Side-chain changes in a nanobody modelled against a LuxR family regulator

The target is a protein from Bacillota annotated as a LuxR family transcriptional regulator, possibly one domain of it. The site is a helical surface with a short strand and loop beside it.

Target sequence: MNDRQKQLKEEYKQTKLPMGIVMIKNINENKCSLVATGNVKGTINKIGFELELGGHKNKELQKAYNDNGKDSFVIEVLDILEYEENKDDYKDELLLLKEIWAEKLRTEQGAEFY

Starting nanobody (VHH): QVQLVESGGGLVQAGGSLRLSCTASGRTSGIYFMAWFRQAPGKEREFLATVNVGNGNTYYMDSVKGRFTISRDKGKNTVYLQMDSLKPEDTAVYYCTAVVRGGSFKIYWGQGTQVTVSS

Predicted starting complex, target first:
């Protein structure tokens, strides 16, 4: 690994992770769960493993996953929240974004929530 | 690109009422939602209510449902929070937010207005 490759790896390690809203959707029932997160990619992977192993903390979602099967569910990025200069904490913004998406899905698509 | 100014805060007796205003300026045409938060001393900031500025749909947290009403000016640049039956527990700095629609959502915050409810 040359010096340029080492530098690119260090820059990658210091890159801010994409943050936003992840949606777990049951495509057969128009029903979903939303998760606000500082790391959308890591969260998708974590939820996928938890549901497969039976250890996901939302018990209603876990039961639906077990009953209807993996092919009834999609886990995807719903939205990305952009970082701002000189700001490190986005807890309130992520919460607001999650509530806005819940209202939008409820009113525009008739979605229900686990 | 959007500036928010809250007003209408102040001192009020328990059981009283207060109406907060939040006026947006700048590039306001993309505002999709406006919302109210509050932060009491030593506590985390708390979401209260939101309104879709296009269709007028509102949502309230249970803690304020029935006592607080969010509404908007028909010009869509100003939102209000009518606060009735105020309690000392409602003492906080109240913040307005605006959510602007673009490629992704952007969220802007006001500087806040103090509400103090005395017994």
């Amino acid at each position: 690994m040359n010096d340029r490759q080492k530098q690119l790896k260090e820059e990658y390690k210091q890159t801010k992770l994409p943050m936003g809203i992840v949606m777990i959707k049951n495509i057969n029932e128009n029903k979903c769960s939303l998760v606000a997160t500082g790391n959308v990619k890591g969260t998708i992977n974590k939820i996928g493993f938890e549901l497969e192993l039976g250890g996901h903390k939302n018990k209603e979602l876990q039961k639906a996953y077990n009953d209807n099967g993996k092919d009834s569910f999609v886990i995807e990025v719903l939205d990305i929240l952009e970082y701002e200069e000189n700001k490190d904490d986005y807890k309130d913004e992520l919460l607001l974004l999650k509530e806005i998406w819940a209202e939008k899905l409820r009113t525009e698509q008739g979605a229900e929530f686990y | 690109q959007v500036q928010l100014v809250e007003s209408g805060g102040g001192l009020v007796q328990a059981g009283g009422s207060l109406r907060l205003s939040c006026t947006a300026s700048g590039r306001t045409s993309g505002i999709y939602f406006m919302a109210w938060f509050r932060q009491a001393p030593g506590k985390e900031r708390e979401f209260l209510a939101t309104v879709n500025v296009g269709n007028g749909n509102t949502y309230y947290m249970d803690s304020v449902k029935g006592r607080f009403t969010i509404s908007r000016d028909k010009g869509k640049n100003t939102v209000y929070l009518q606060m009735d039956s105020l309690k000392p527990e409602d003492t906080a700095v109240y913040y307005c937010t605006a959510v602007v629609r673009g490629g992704s959502f952007k969220i802007y915050w006001g500087q806040g207005t103090q509400v103090t409810v005395s017994s």

Numbering runs sequentially along each chain, without an antibody scheme. The target's helix presents hydrophobic Leu96, Leu97, Ile100 and Trp101 among charged residues, and its strand spans Asp79 to Leu81. All structures and effects on binding are computed estimates, not measurements. Each trial alters the parent, meaning the best design so far.

The first trial, F105Y, adds a hydroxyl to a CDR3 ring lying against the target's Leu97 and Trp101. Under this change, predicted binding is unaffected. The tyrosine keeps Leu97 but loses Trp101, so that ring contact may matter little. Phenylalanine stays.

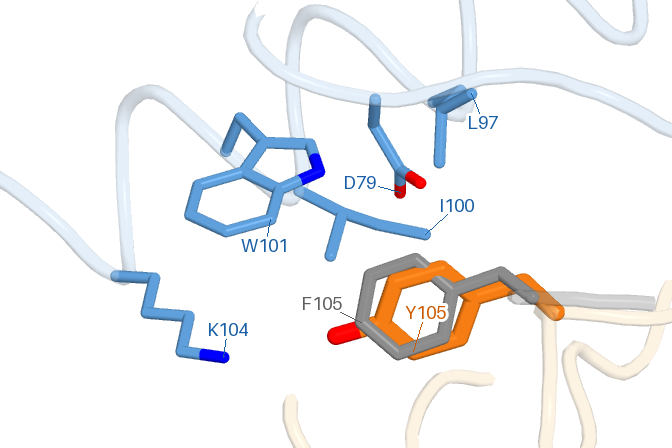
F105Y near the target's Asp79, Leu97, Ile100, Trp101 and Lys104, with the old side chain gray, the new one orange and the target's residues blue. Throughout, dashed lines are the polar contacts of just the one model drawn; the description keeps to bonds found in a majority of the models.

F33R replaces a CDR1 ring that rests on the target's Ile100 and Glu103. In this model, it appears to leave the nanobody worse at binding. The variant cannot be placed with confidence and is dropped. Arginine could in principle pair with Glu103, but probably covers hydrophobic Ile100 less well than a ring.

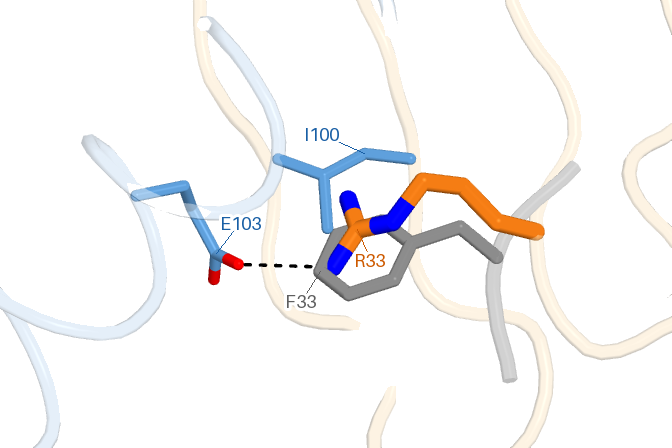
F33R with the target's Ile100 and Glu103.

F33E/N52I makes the same position acidic and also replaces CDR2 Asn52, which only grazes the target's Glu103. The pair is predicted to bind more loosely, again without a reliable pose, and is discarded. A carboxylate would plausibly suit neither Ile100 nor Glu103, although the two changes cannot be separated.

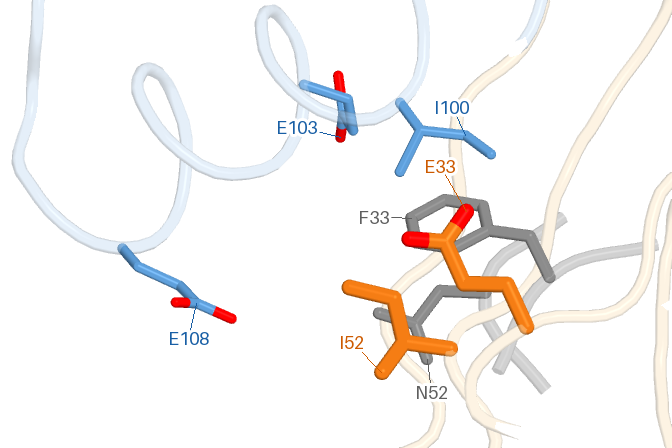
F33E/N52I with the target's Ile100, Glu103 and Glu108.

A35L enlarges the nanobody's Ala35, which meets the target's Leu96. Set against the parent, its predicted binding is inferior. No dependable pose emerges, but a likely explanation is that Leu96 already fills the space and leaves room for little more than a methyl group. Alanine is kept.

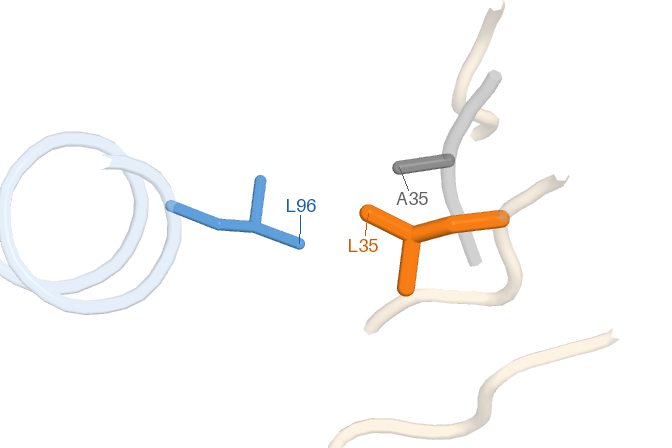
A35L with the target's Leu96.

Y32L/F105Y revisits the ring beside the target's Leu97 and Trp101 and replaces CDR1 Tyr32, which lies against and hydrogen bonds to the target's Lys104. The modelled complex binds about as tightly as the parent's. Leu32 finds no lasting contact, while Tyr105 keeps Leu97 and makes a backbone hydrogen bond with the target's Glu82. The nanobody's Phe33 loses Glu103, but its Tyr59 gains a hydrogen bond to Glu99 and its Arg101 a salt bridge to Asp79. Gains and losses may cancel, and neither change is kept.

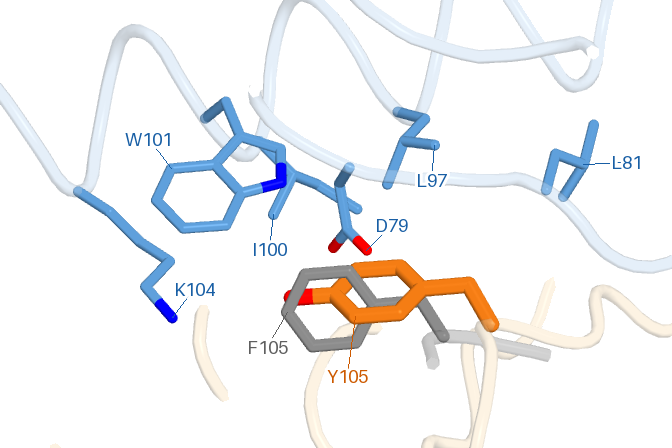
F105Y near the target's Asp79, Leu81, Leu97, Ile100, Trp101 and Lys104.

F33Y adds a hydroxyl to the ring on the target's Ile100 and Glu103. Relative to the parent, it is predicted to bind better, and it is carried forward. Tyr33 keeps Ile100 and trades Glu103 for the target's Lys104, while the nanobody's Tyr59 gains a hydrogen bond to Glu99. The hydroxyl has no evident partner, so the benefit may come from a small adjustment of the pose.

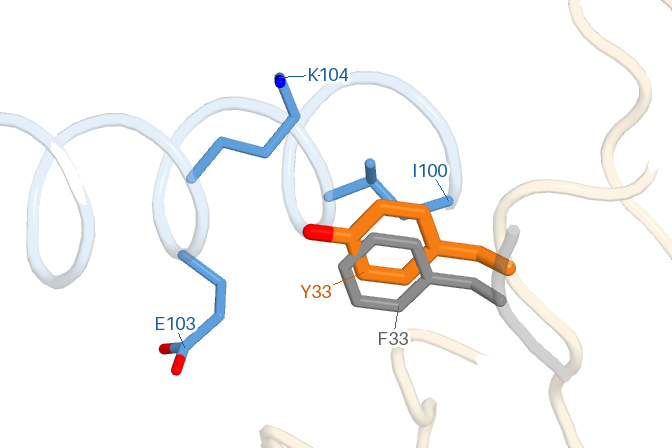
F33Y with the target's Ile100, Glu103 and Lys104.

Y32W/R101K replaces Tyr32, hydrogen bonded to the target's Lys104, and CDR3 Arg101, which has no stable contact in this parent. Under these changes, predicted binding is better, and both are adopted. Trp32 lies across the target's Ile100, Trp101 and Lys104, although the nanobody's Tyr33 loses Lys104, and its Lys101 remains unengaged. A broad indole could bury more of this patch, but neither change is tested alone, so the credit belongs to the pair.

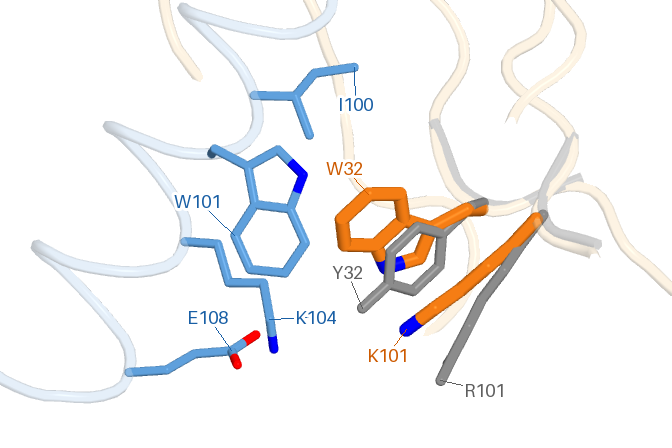
Y32W/R101K with the target's Ile100, Trp101, Lys104 and Glu108.

N57R lengthens a CDR2 residue that just brushes the target's Glu103 and Thr107. In this model, the nanobody appears no better or worse at binding. Arg57 forms a salt bridge with Glu103 and leans on Thr107, but an exposed ion pair may only repay the cost of shedding water and ordering a long side chain. Asparagine remains.

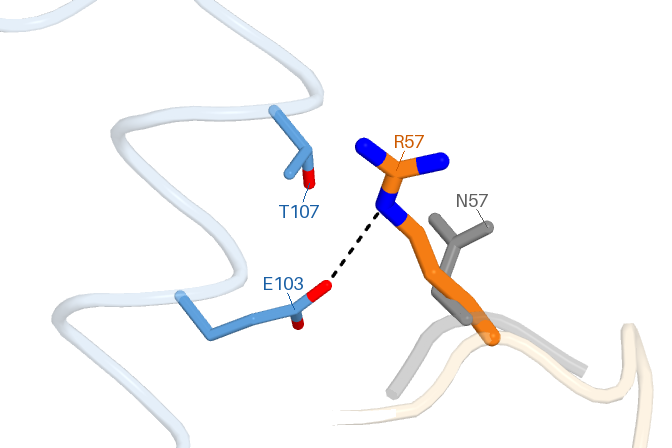
N57R with the target's Glu103 and Thr107.

I107L moves the branch point of a CDR3 side chain touching the target's Leu81, Glu93 and Leu96. The variant is predicted to bind more loosely and is set aside. Leu107 loses Leu81, the nanobody's Trp32 loses the target's Trp101, and its Ser104 and Phe105 lose their hold on Ile80. New contacts, from the nanobody's Phe47 to Leu95 and its Asn57 to Glu103 and Thr107, apparently do not compensate. Isoleucine's shape may help seat CDR3 against the strand.

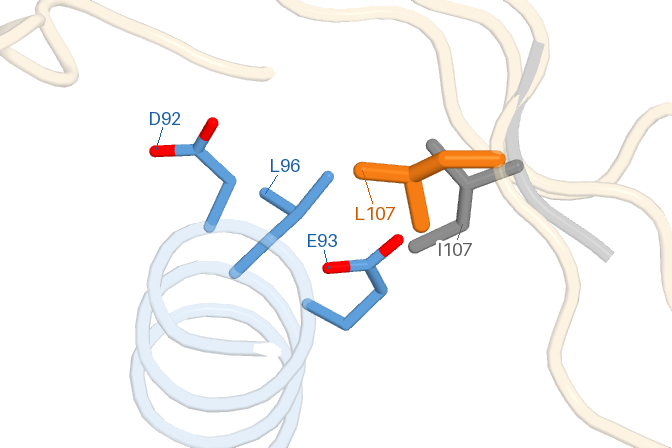
I107L with the target's Asp92, Glu93 and Leu96, the old binder laid onto the new pose.

F105V shrinks the ring that now touches the target's Asp79 and Leu97, at a position whose backbone hydrogen bonds to Ile80 and Glu82. Compared with the parent, its predicted binding is far superior, and it becomes the new parent. Val105 keeps those bonds and Leu97 and adds Leu81, while the nanobody's Lys101 gains a salt bridge to Asp79. Valine favors an extended backbone, so it probably suits this strand pairing, and fits between the leucines, better than either aromatic residue.

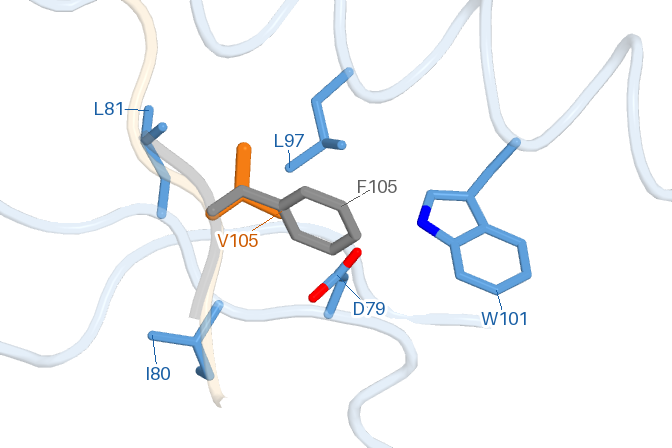
F105V with the target's Asp79, Ile80, Leu81, Leu97 and Trp101.

S104W puts a large ring in place of CDR3 Ser104, which touches the target's Ile80 and Glu82 and hydrogen bonds to the latter. The modelled complex binds about as tightly as the parent's. Tryptophan touches the same residues without the hydrogen bond, suggesting that there is room here but little to gain. It is not adopted.

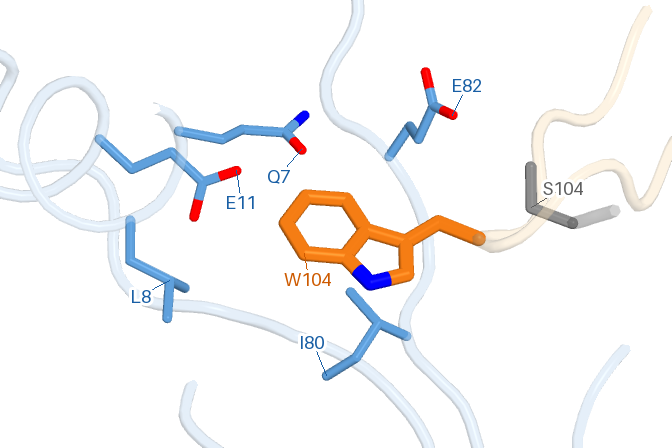
S104W with the target's Gln7, Leu8, Glu11, Ile80 and Glu82.

S104K gives a positive charge to the same position, beside the target's Ile80 and Glu82. Relative to the parent, it is expected to bind about the same. The lysine touches both but makes no salt bridge or hydrogen bond with Glu82, perhaps because its tip stays in water. Serine is retained.

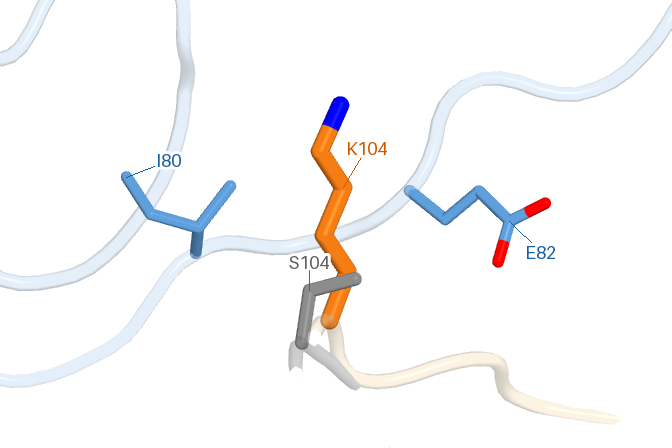
S104K with the target's Ile80 and Glu82.

S104T adds a methyl group beside the hydroxyl that bonds to the target's Glu82. Under this change, predicted binding is unaffected. Threonine reproduces serine's contacts, hydrogen bond included, so the methyl seems to add nothing. The parent stands.

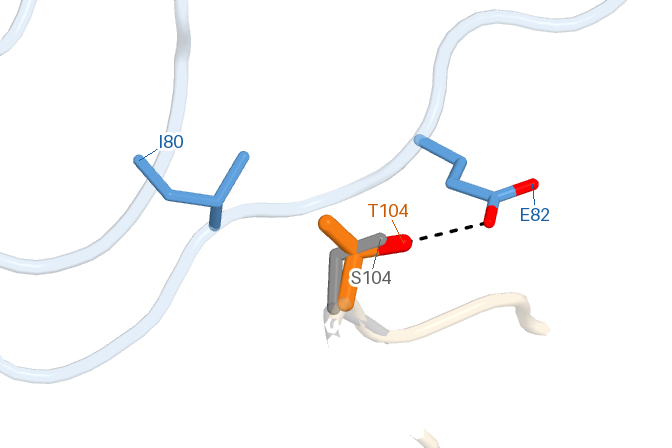
S104T with the target's Ile80 and Glu82.

A35F/T50L enlarges both Ala35, on the target's Leu96, and CDR2 Thr50, which lightly touches Leu96 and Ile100. In this model, the pair appears to leave the nanobody far worse at binding, and it is rejected. Phe35 reaches Leu96 and Ile100, while Leu50 merely skims Glu103. The nanobody's Thr97 and Ile107 gain contact with Leu96, but its Phe37 loses Asp92, its Phe47 loses Leu96, and its Tyr59 loses the hydrogen bond to Glu99. Added bulk probably displaces the helix, consistent with A35L, though either change could contribute.

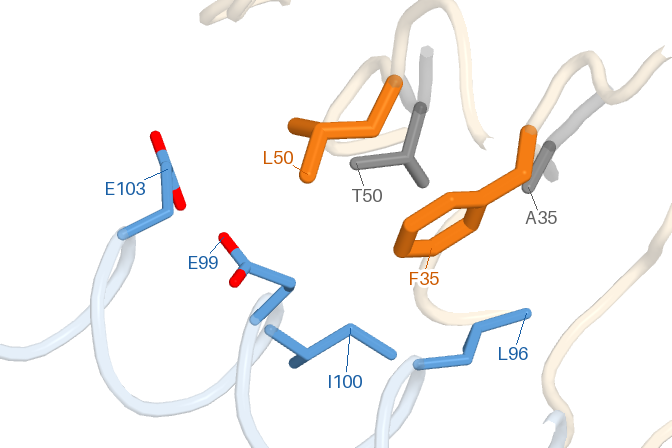
A35F/T50L with the target's Leu96, Glu99, Ile100 and Glu103.

Y59H alters a CDR2 ring that lies on the target's Glu99 and Glu103 and hydrogen bonds to Glu99. The variant is predicted to bind much like the parent. Histidine preserves these contacts, suggesting that either polar ring serves. Tyrosine stays.

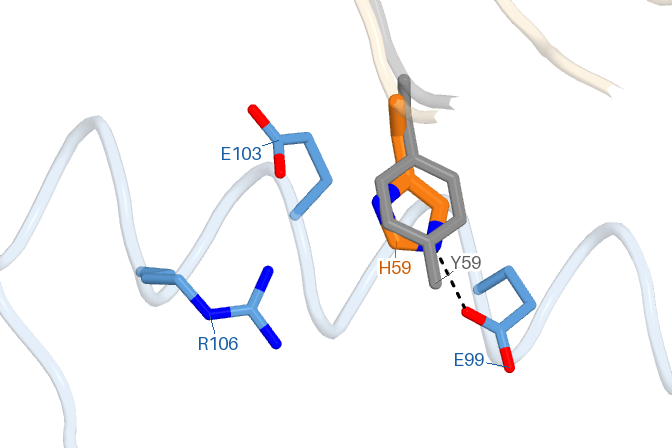
Y59H with the target's Glu99, Glu103 and Arg106.

Y33F removes the hydroxyl from the nanobody's Tyr33, now touching only the target's Ile100. Set against the parent, its predicted binding is indistinguishable. Phenylalanine covers Ile100 too, so the ring seems sufficient in this background, and the contacts do not fully explain tyrosine's earlier advantage. Tyr33 is kept.

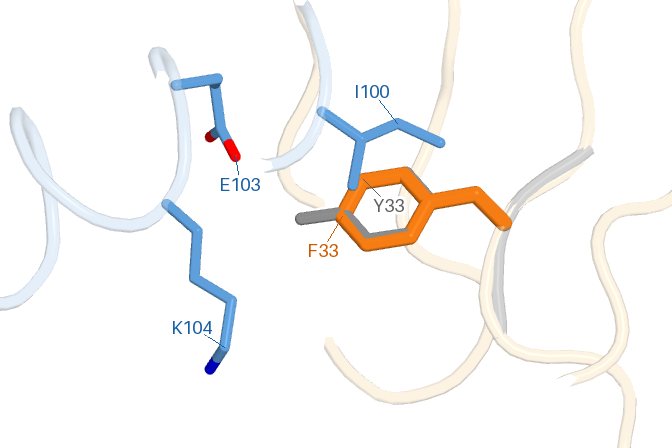
Y33F with the target's Ile100, Glu103 and Lys104.

The best design overall carries Y32W/F33Y/R101K/F105V. It is predicted to bind far better than the start, with a confidently modelled interface.

Final sequence: QVQLVESGGGLVQAGGSLRLSCTASGRTSGIWYMAWFRQAPGKEREFLATVNVGNGNTYYMDSVKGRFTISRDKGKNTVYLQMDSLKPEDTAVYYCTAVVKGGSVKIYWGQGTQVTVSS

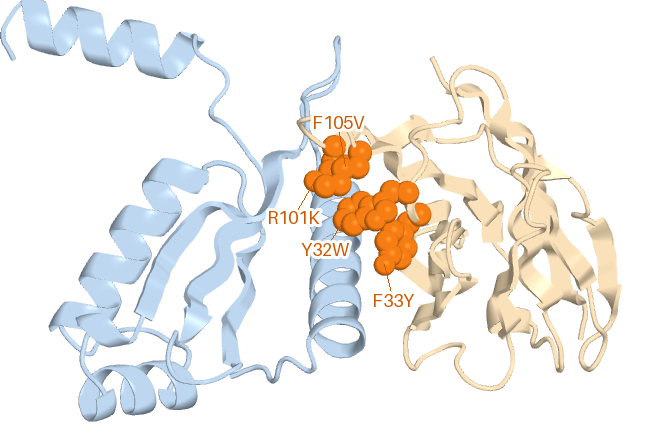
The final complex, with the target pale blue, the nanobody pale orange and the side chains that differ from the start as orange spheres.

The predictions favor a binder that covers the target's hydrophobic helix face and pairs with the neighboring strand. On the nanobody, that means valine at 105, against the target's Leu81 and Leu97 with backbone bonds to Ile80 and Glu82, and isoleucine at 107. They favor an aromatic ring at 33 over the target's Ile100, a small residue at 35 facing Leu96, and Trp32 together with Lys101, which finally pairs with the target's Asp79. The nanobody's Phe37, Phe47, Val99 and Trp109 line the helix, and its Glu44 and Arg45 pair with the target's Lys91 and Asp92, but none of these is varied. Binder positions 57, 59 and 104 tolerate the substitutions tried without predicted gain. The changes to avoid, on these predictions, are charge at 33, bulk at 35, leucine at 107 and a return to a large ring at 105.